The target was the CH-rich domain of Upf1 (regulator of nonsense transcripts 1 homolog) from Neurospora crassa.

Target sequence: EKELPPHACAYCGIHSPSSVVKCLTCNKWFCSAKGSAFSSHIVNHLVRARHKEVQLHPESSLGDTVLECYNCGTKNVFILGFIPAKSDTVVVLLCRQPCGASTSTKDMSWDISRWQPLIEDRAFLNWLVTPPTDAEQLRARHLTPPMIAKLEEMWKEA

Starting minibinder sequence: PRERYRGHLLVRRKGDNRPLAAIHLTFFEDGSVDAEPRSARFARFRRSFPSLRAAVDALERFLQ

All structures and effects on binding described here were computed, not measured.

## Trial 1: positions 4 and 10

Changing R to T at position 4 and L to D at position 10, both in the binder's first strand, left predicted binding on par with the starting design. Neither version could be placed reliably on the target, so there were no contacts to compare. The starting design remained the template, the sequence on which the next trial was built.

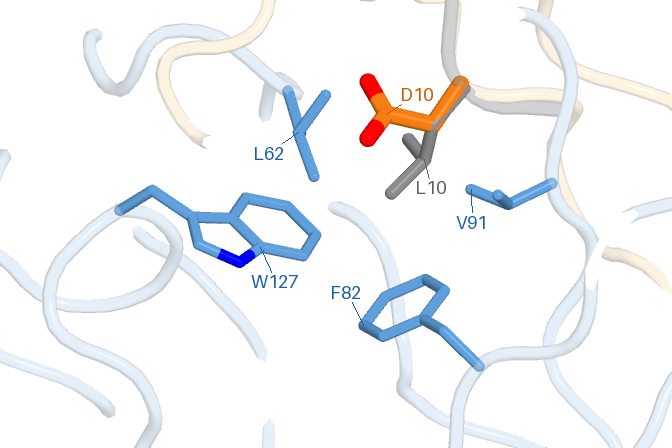
L to D at position 10, with the old side chain gray, the new one orange, and target L62, F82, V91 and W127 blue. Each close-up shows one of several predicted models, with close polar atoms joined by dashes; some don't hold up in repeat predictions, and the text doesn't count them.

## Trial 2: position 17

The variant with N to D at position 17 was predicted to be slightly affinity-enhancing and became the template. The substitution put a negative charge in a binder loop, where D17 only grazed target W127. So faint a contact did not explain the gain.

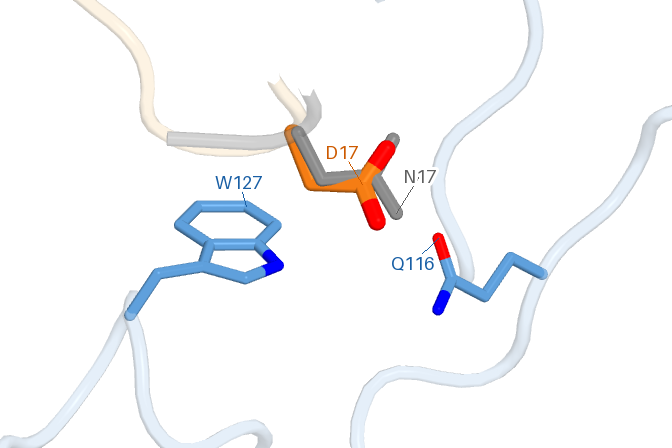
N to D at position 17, with target Q116 and W127.

## Trial 3: positions 7 and 10

Following G to N at position 7 and L to F at position 10, modelled binding was greatly enhanced, and both substitutions were kept. Glycine, with no side chain, had hardly reached target E68 and Y70. Asparagine lay against both and hydrogen-bonded to the backbone of target C69.

Further along the first strand, phenylalanine preserved leucine's backbone hydrogen bond with target V91 and its contacts with target L62, F82 and V91, while the larger ring also reached T65 and L93. Either a new polar anchor or fuller coverage of this hydrophobic patch could have helped, and the trial did not separate them.

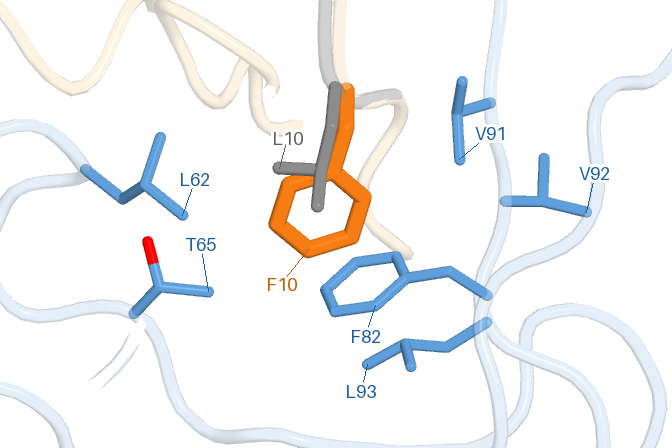
L to F at position 10, with target L62, T65, F82, V91 and L93.

## Trial 4: position 6

The binder with R to K at position 6 was expected to bind about as avidly as the template, which was retained. Arginine had only brushed target E68, and lysine found no lasting partner. Exchanging positive side chains apparently mattered little at such a peripheral strand position.

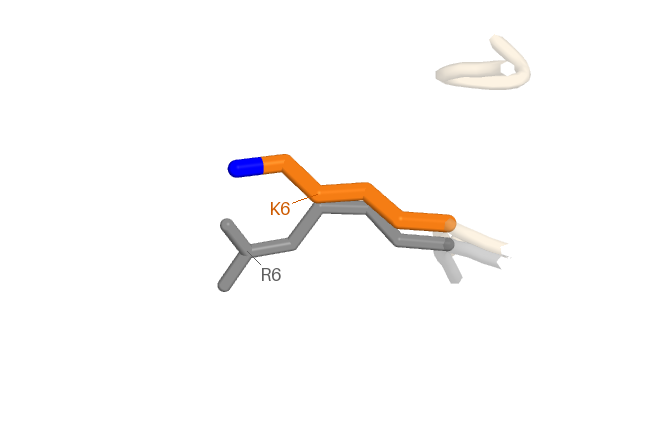
R to K at position 6, with no target residue near enough to draw.

## Trial 5: positions 12 and 20

In predicted binding, R to Q at position 12 with L to Y at position 20 was on par with the template, and the pair was not adopted. In the loop after the first strand, glutamine kept arginine's hydrogen bonds to the backbones of target D88 and T89. It removed a positive charge near target R114 but gave up packing against D88. In the second strand, tyrosine merely skimmed target S61 and L62, as leucine had.

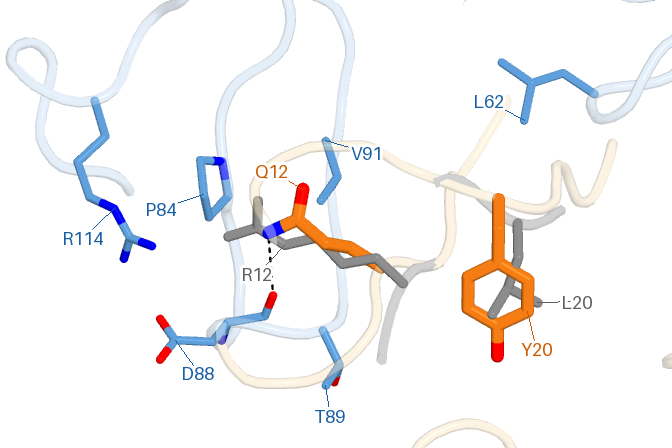
R to Q at position 12 and L to Y at position 20, with target L62, D88, T89 and R114.

## Trial 6: position 12

The variant with R to V at position 12 was computed to be probably affinity-lowering and was set aside. Valine still rested against target T89 and V91 and kept the backbone hydrogen bond with T89. Its side chain cannot donate a hydrogen bond, however, and the lost bond to the backbone of target D88 was a plausible cost.

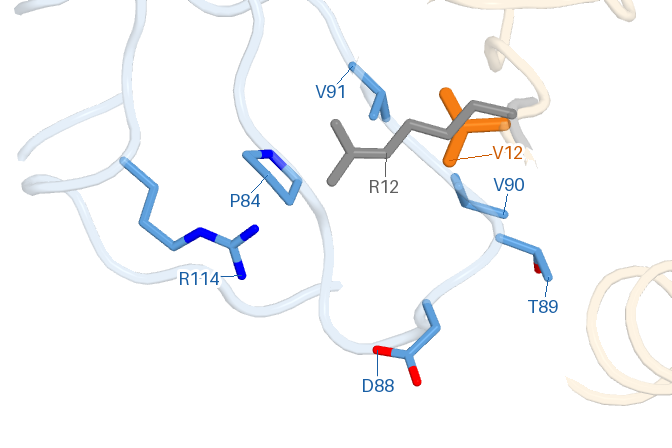
R to V at position 12, with target D88, T89 and V91.

## Trial 7: positions 11 and 18

After V to N at position 11 and R to G at position 18, predicted binding was reduced, so the template stood. Binder position 11 made only glancing contact with target T89 in either form. In the loop, glycine gave up most of arginine's packing against target W127, and binder R12 lost its hydrogen bond to target D88. A looser loop may have been responsible, though neither substitution was tested alone.

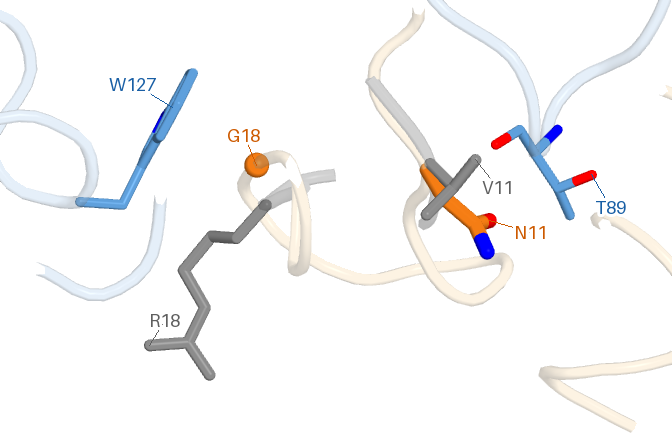
R to G at position 18 and V to N at position 11, with target T89 and W127.

## Trial 8: positions 7 and 11

With N to M at position 7 and V to Q at position 11, the prediction was that the binder would probably bind less avidly than the template, and neither was kept. Methionine stayed against target Y70 but lost asparagine's contact with target E68 and its hydrogen bond to the C69 backbone. Glutamine added hydrogen bonds to target T89, which seemingly did not make up for the losses.

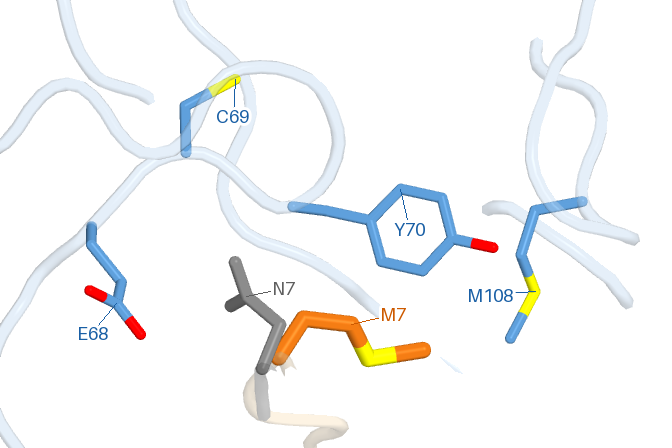
N to M at position 7, with target E68, C69 and Y70.

## Trial 9: positions 8, 12 and 20

Combining H to S at position 8, R to Q at position 12 and L to Y at position 20 made the binder superior in predicted binding, and all three entered the template. The last two had been neutral together in trial 5, which pointed to serine as the difference, at least in their company.

Histidine had pressed against target T65, whereas serine only skirted target T65 and Y70. Meanwhile binder H24 gained a hydrogen bond to target T65, and binder P19 settled against target F82 and V91. The smaller side chain may have let other residues seat better.

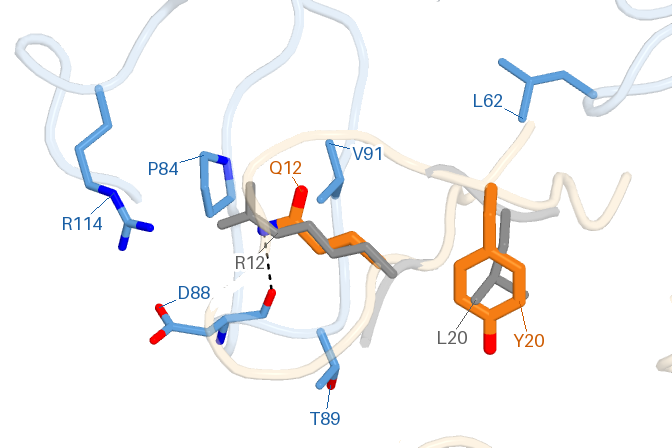
R to Q at position 12 and L to Y at position 20, with target L62, D88, T89 and V91.

## Trial 10: positions 12 and 59

The variant with Q to S at position 12 and L to I at position 59 was modelled as affinity-preserving and was not carried forward. Serine lost glutamine's packing but held the hydrogen bonds to the backbones of target D88 and T89, suggesting that these mattered more than bulk. In the binder's helix, isoleucine lost only a marginal contact with target V90.

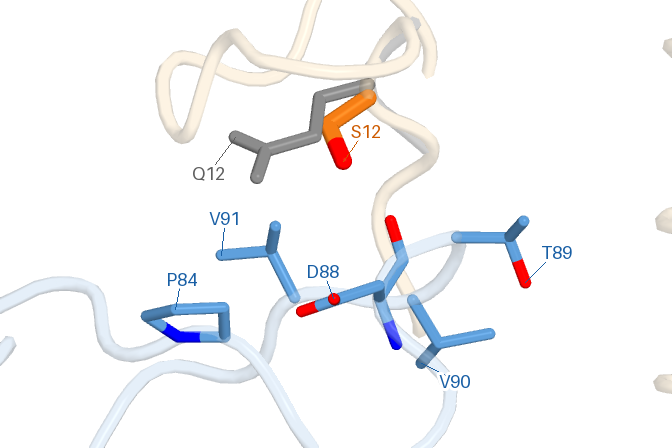
Q to S at position 12, with target D88, T89 and V91.

## Trial 11: positions 12 and 22

Following Q to F at position 12 and A to N at position 22, predicted binding was sharply reduced, and both were discarded. The binder no longer had a dependable placement, so only the old contacts offered clues. Phenylalanine could not supply glutamine's hydrogen bond to target D88, and asparagine put a larger, polar group where alanine had met hydrophobic target L62. Either could have upset the fit.

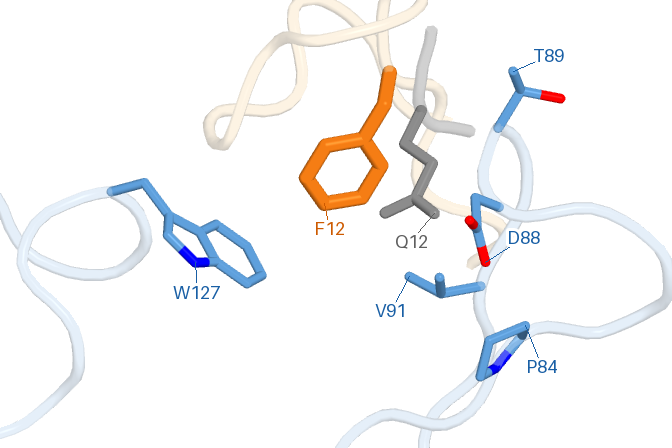
Q to F at position 12, with target P84, D88, T89 and V91.

## Trial 12: positions 8, 39 and 60

The binder with S to V at position 8, S to Q at position 39 and E to S at position 60 was expected to bind less avidly than the template and was dropped. In the helix, serine lost glutamate's packing against target K86 and its hydrogen bond to target S87. Valine made only light contacts, while neighbouring binder N7 lost a hydrogen bond to the backbone of target Y70. Glutamine's new contacts with target S61 and L62 apparently did not compensate.

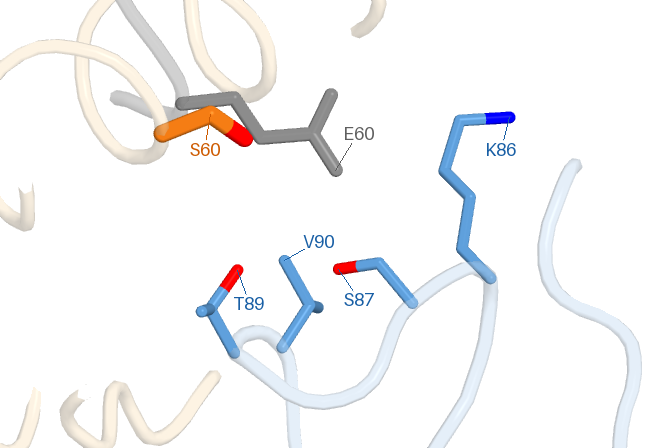
E to S at position 60, with target K86, S87, T89 and V90.

## Trial 13: positions 18, 19 and 53

Together, R to Y at position 18, P to Y at position 19 and R to N at position 53 made predicted binding inferior, and the template was unchanged. Binder R18 and P19 had both lain against target W127, with the proline also covering target F82 and V91. Neither tyrosine held a stable contact, perhaps because the loop relied on proline's rigid shape. The helix also lost the salt bridge from binder R53 to target D107, so no single cause could be assigned.

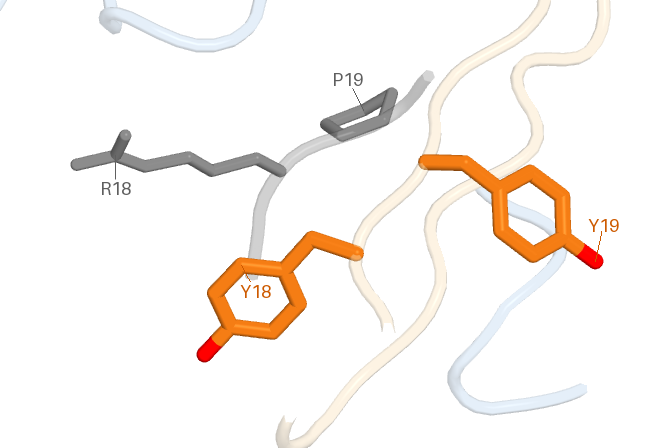
R to Y at position 18 and P to Y at position 19, with the old binder overlaid on the new pose and no target residue near enough to draw.

## Trial 14: position 14

The variant with K to A at position 14 was predicted to preserve affinity and did not replace the template. Lysine had scarcely met target T89, and alanine sat just as loosely by target D88 and T89. The long, charged side chain thus seemed dispensable at this loop position.

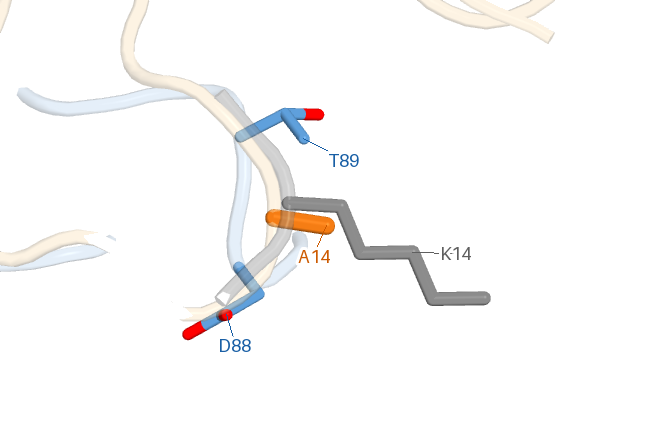
K to A at position 14, with target D88 and T89.

## Trial 15: positions 12 and 18

After Q to V at position 12 and R to T at position 18, modelled binding was reduced, and neither was retained. Threonine maintained packing against target W127, but valine again lacked the hydrogen bond to the backbone of target D88. The echo of trial 6 made valine the likelier cause, without excluding threonine.

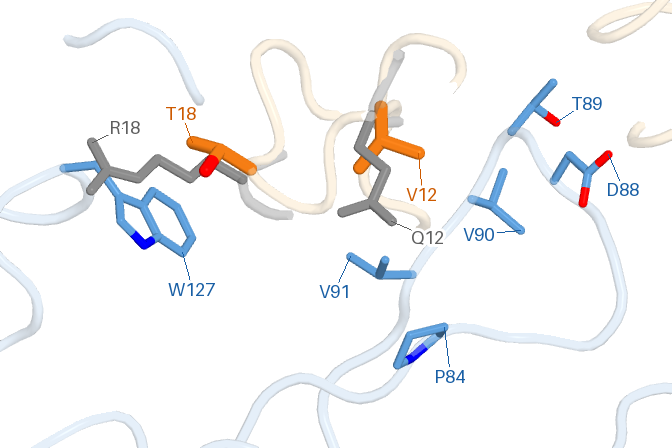
Q to V at position 12 and R to T at position 18, with target D88, T89, V91 and W127.

## Trial 16: positions 22 and 57

The binder with A to F at position 22 and D to R at position 57 was expected to bind far less avidly than the template and was rejected. No trustworthy bound arrangement emerged. Alanine had fitted against target L62, where a bulky ring may have lacked room. Aspartate had been just within reach of target K86, so reversing its charge may also have introduced repulsion.

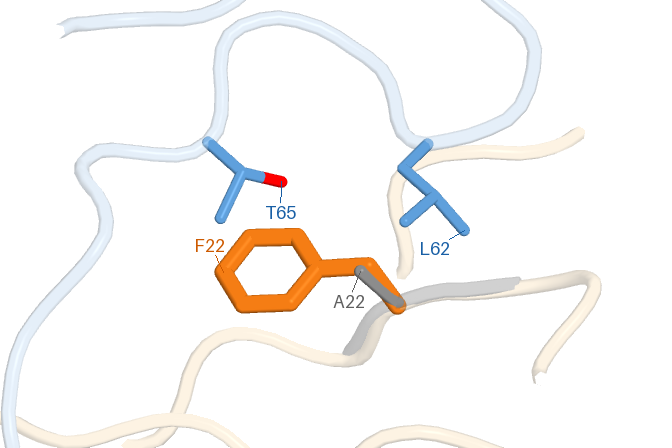
A to F at position 22, with target L62 and T65.

## Trial 17: positions 10 and 63

Changing F to M at position 10 and L to Y at position 63 made the binder far inferior in predicted binding, so the template stayed. Methionine kept much of the ring's packing but no longer reached target T65 or L93. Near the end of the helix, tyrosine leaned on target T89, while binder Q12 lost its packing there and its hydrogen bond to target D88. Tyrosine may have crowded the loop, though the two effects were not separated.

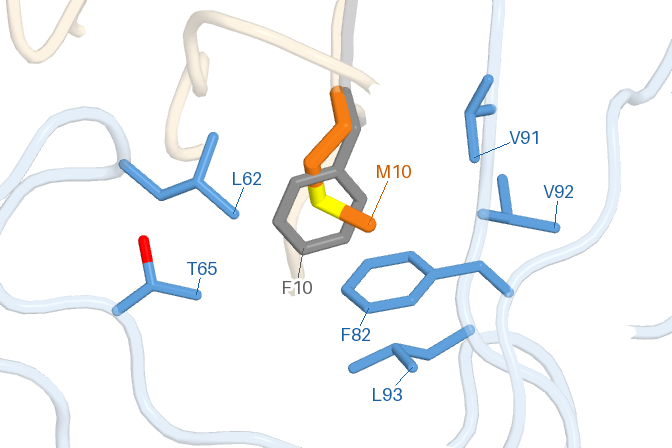
F to M at position 10, with target L62, T65, F82, V91 and L93.

## Trial 18: position 10

The reversion of F to L at position 10 was computed to be affinity-preserving, and phenylalanine remained in the template. Leucine covered less of the hydrophobic patch, but it contacted target V91, L93 and W127 and kept the backbone hydrogen bond with V91. An aromatic ring therefore seemed unnecessary in this template, hinting that binder N7 had mattered in trial 3.

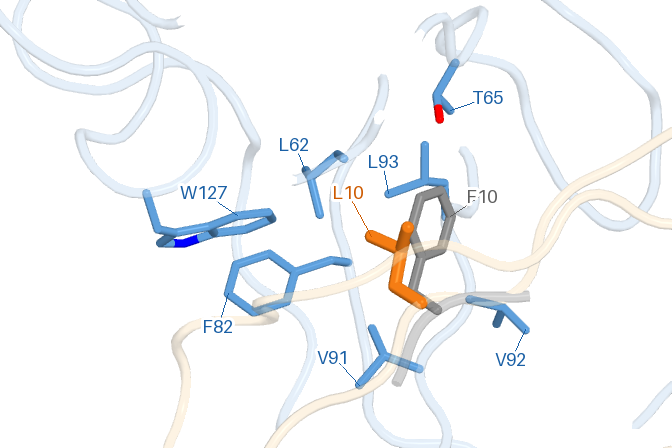
F to L at position 10, with target L62, F82, V91, L93 and W127.

## Trial 19: positions 9 and 55

Following L to I at position 9 and A to L at position 55, predicted binding was enhanced, and both were adopted. Isoleucine, whose branched shape suits strands, kept the contact with target Y70 and added target V90. Position 55 had no persistent target contact in either form, yet nearby binder L52 and V56 gained packing against target M108 and V90, respectively, while binder R53 lost its salt bridge. Leucine may have adjusted how the helix sat, but neither substitution could be credited alone.

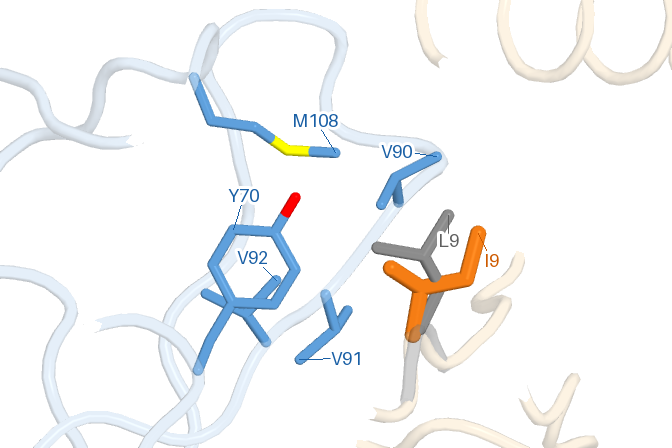
L to I at position 9, with target Y70, V90 and M108.

## What the predictions favored

The design from trial 19 was the best overall, with far better predicted binding than the start. It carried the new residues N7, S8, I9, F10, Q12, D17, Y20 and L55.

Final sequence: PRERYRNSIFVQRKGDDRPYAAIHLTFFEDGSVDAEPRSARFARFRRSFPSLRALVDALERFLQ

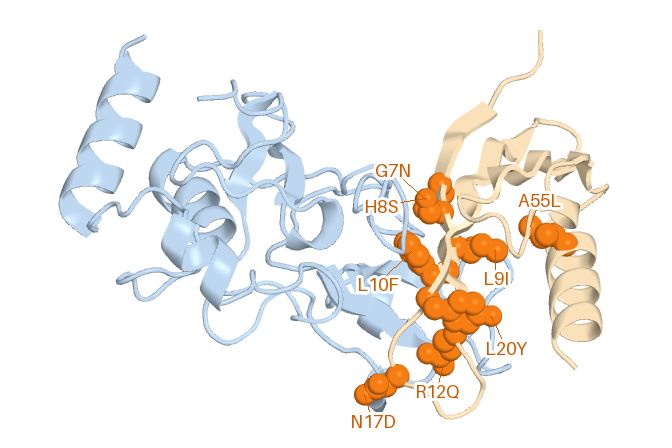
The final complex, with the target pale blue, the binder pale orange and side chains that differ from the start as orange spheres.

The predictions favored a binder whose first strand and following loop formed backbone hydrogen bonds with target V91 and T89. Along that stretch, they favored asparagine at position 7 to bond with the backbone of target C69 and Y70, a small polar residue at 8, and a branched hydrophobic one at 9 against target Y70 and V90. Phenylalanine or leucine suited position 10, on the hydrophobic patch around target V91 and L93. Position 12 did best with a side chain able to hydrogen-bond to the backbone of target D88, as arginine, glutamine and serine all did.

Around this core, the favored design placed binder R18 against target W127, proline at 19 against target F82, V91 and W127, and a small alanine at 22 against target L62. Binder H24 and R38 supplied polar partners for target T65 and D64. The helix offered hydrophobic L52 and V56 to target M108 and V90, and glutamate at 60 to target S87.

The predictions argued against hydrophobic residues at position 12. They also disfavored methionine at 7, glycine at 18, tyrosines at 18 and 19, larger residues at 22, serine at 60, and methionine at 10 paired with tyrosine at 63, although each of these warnings came from trials that changed several positions at once.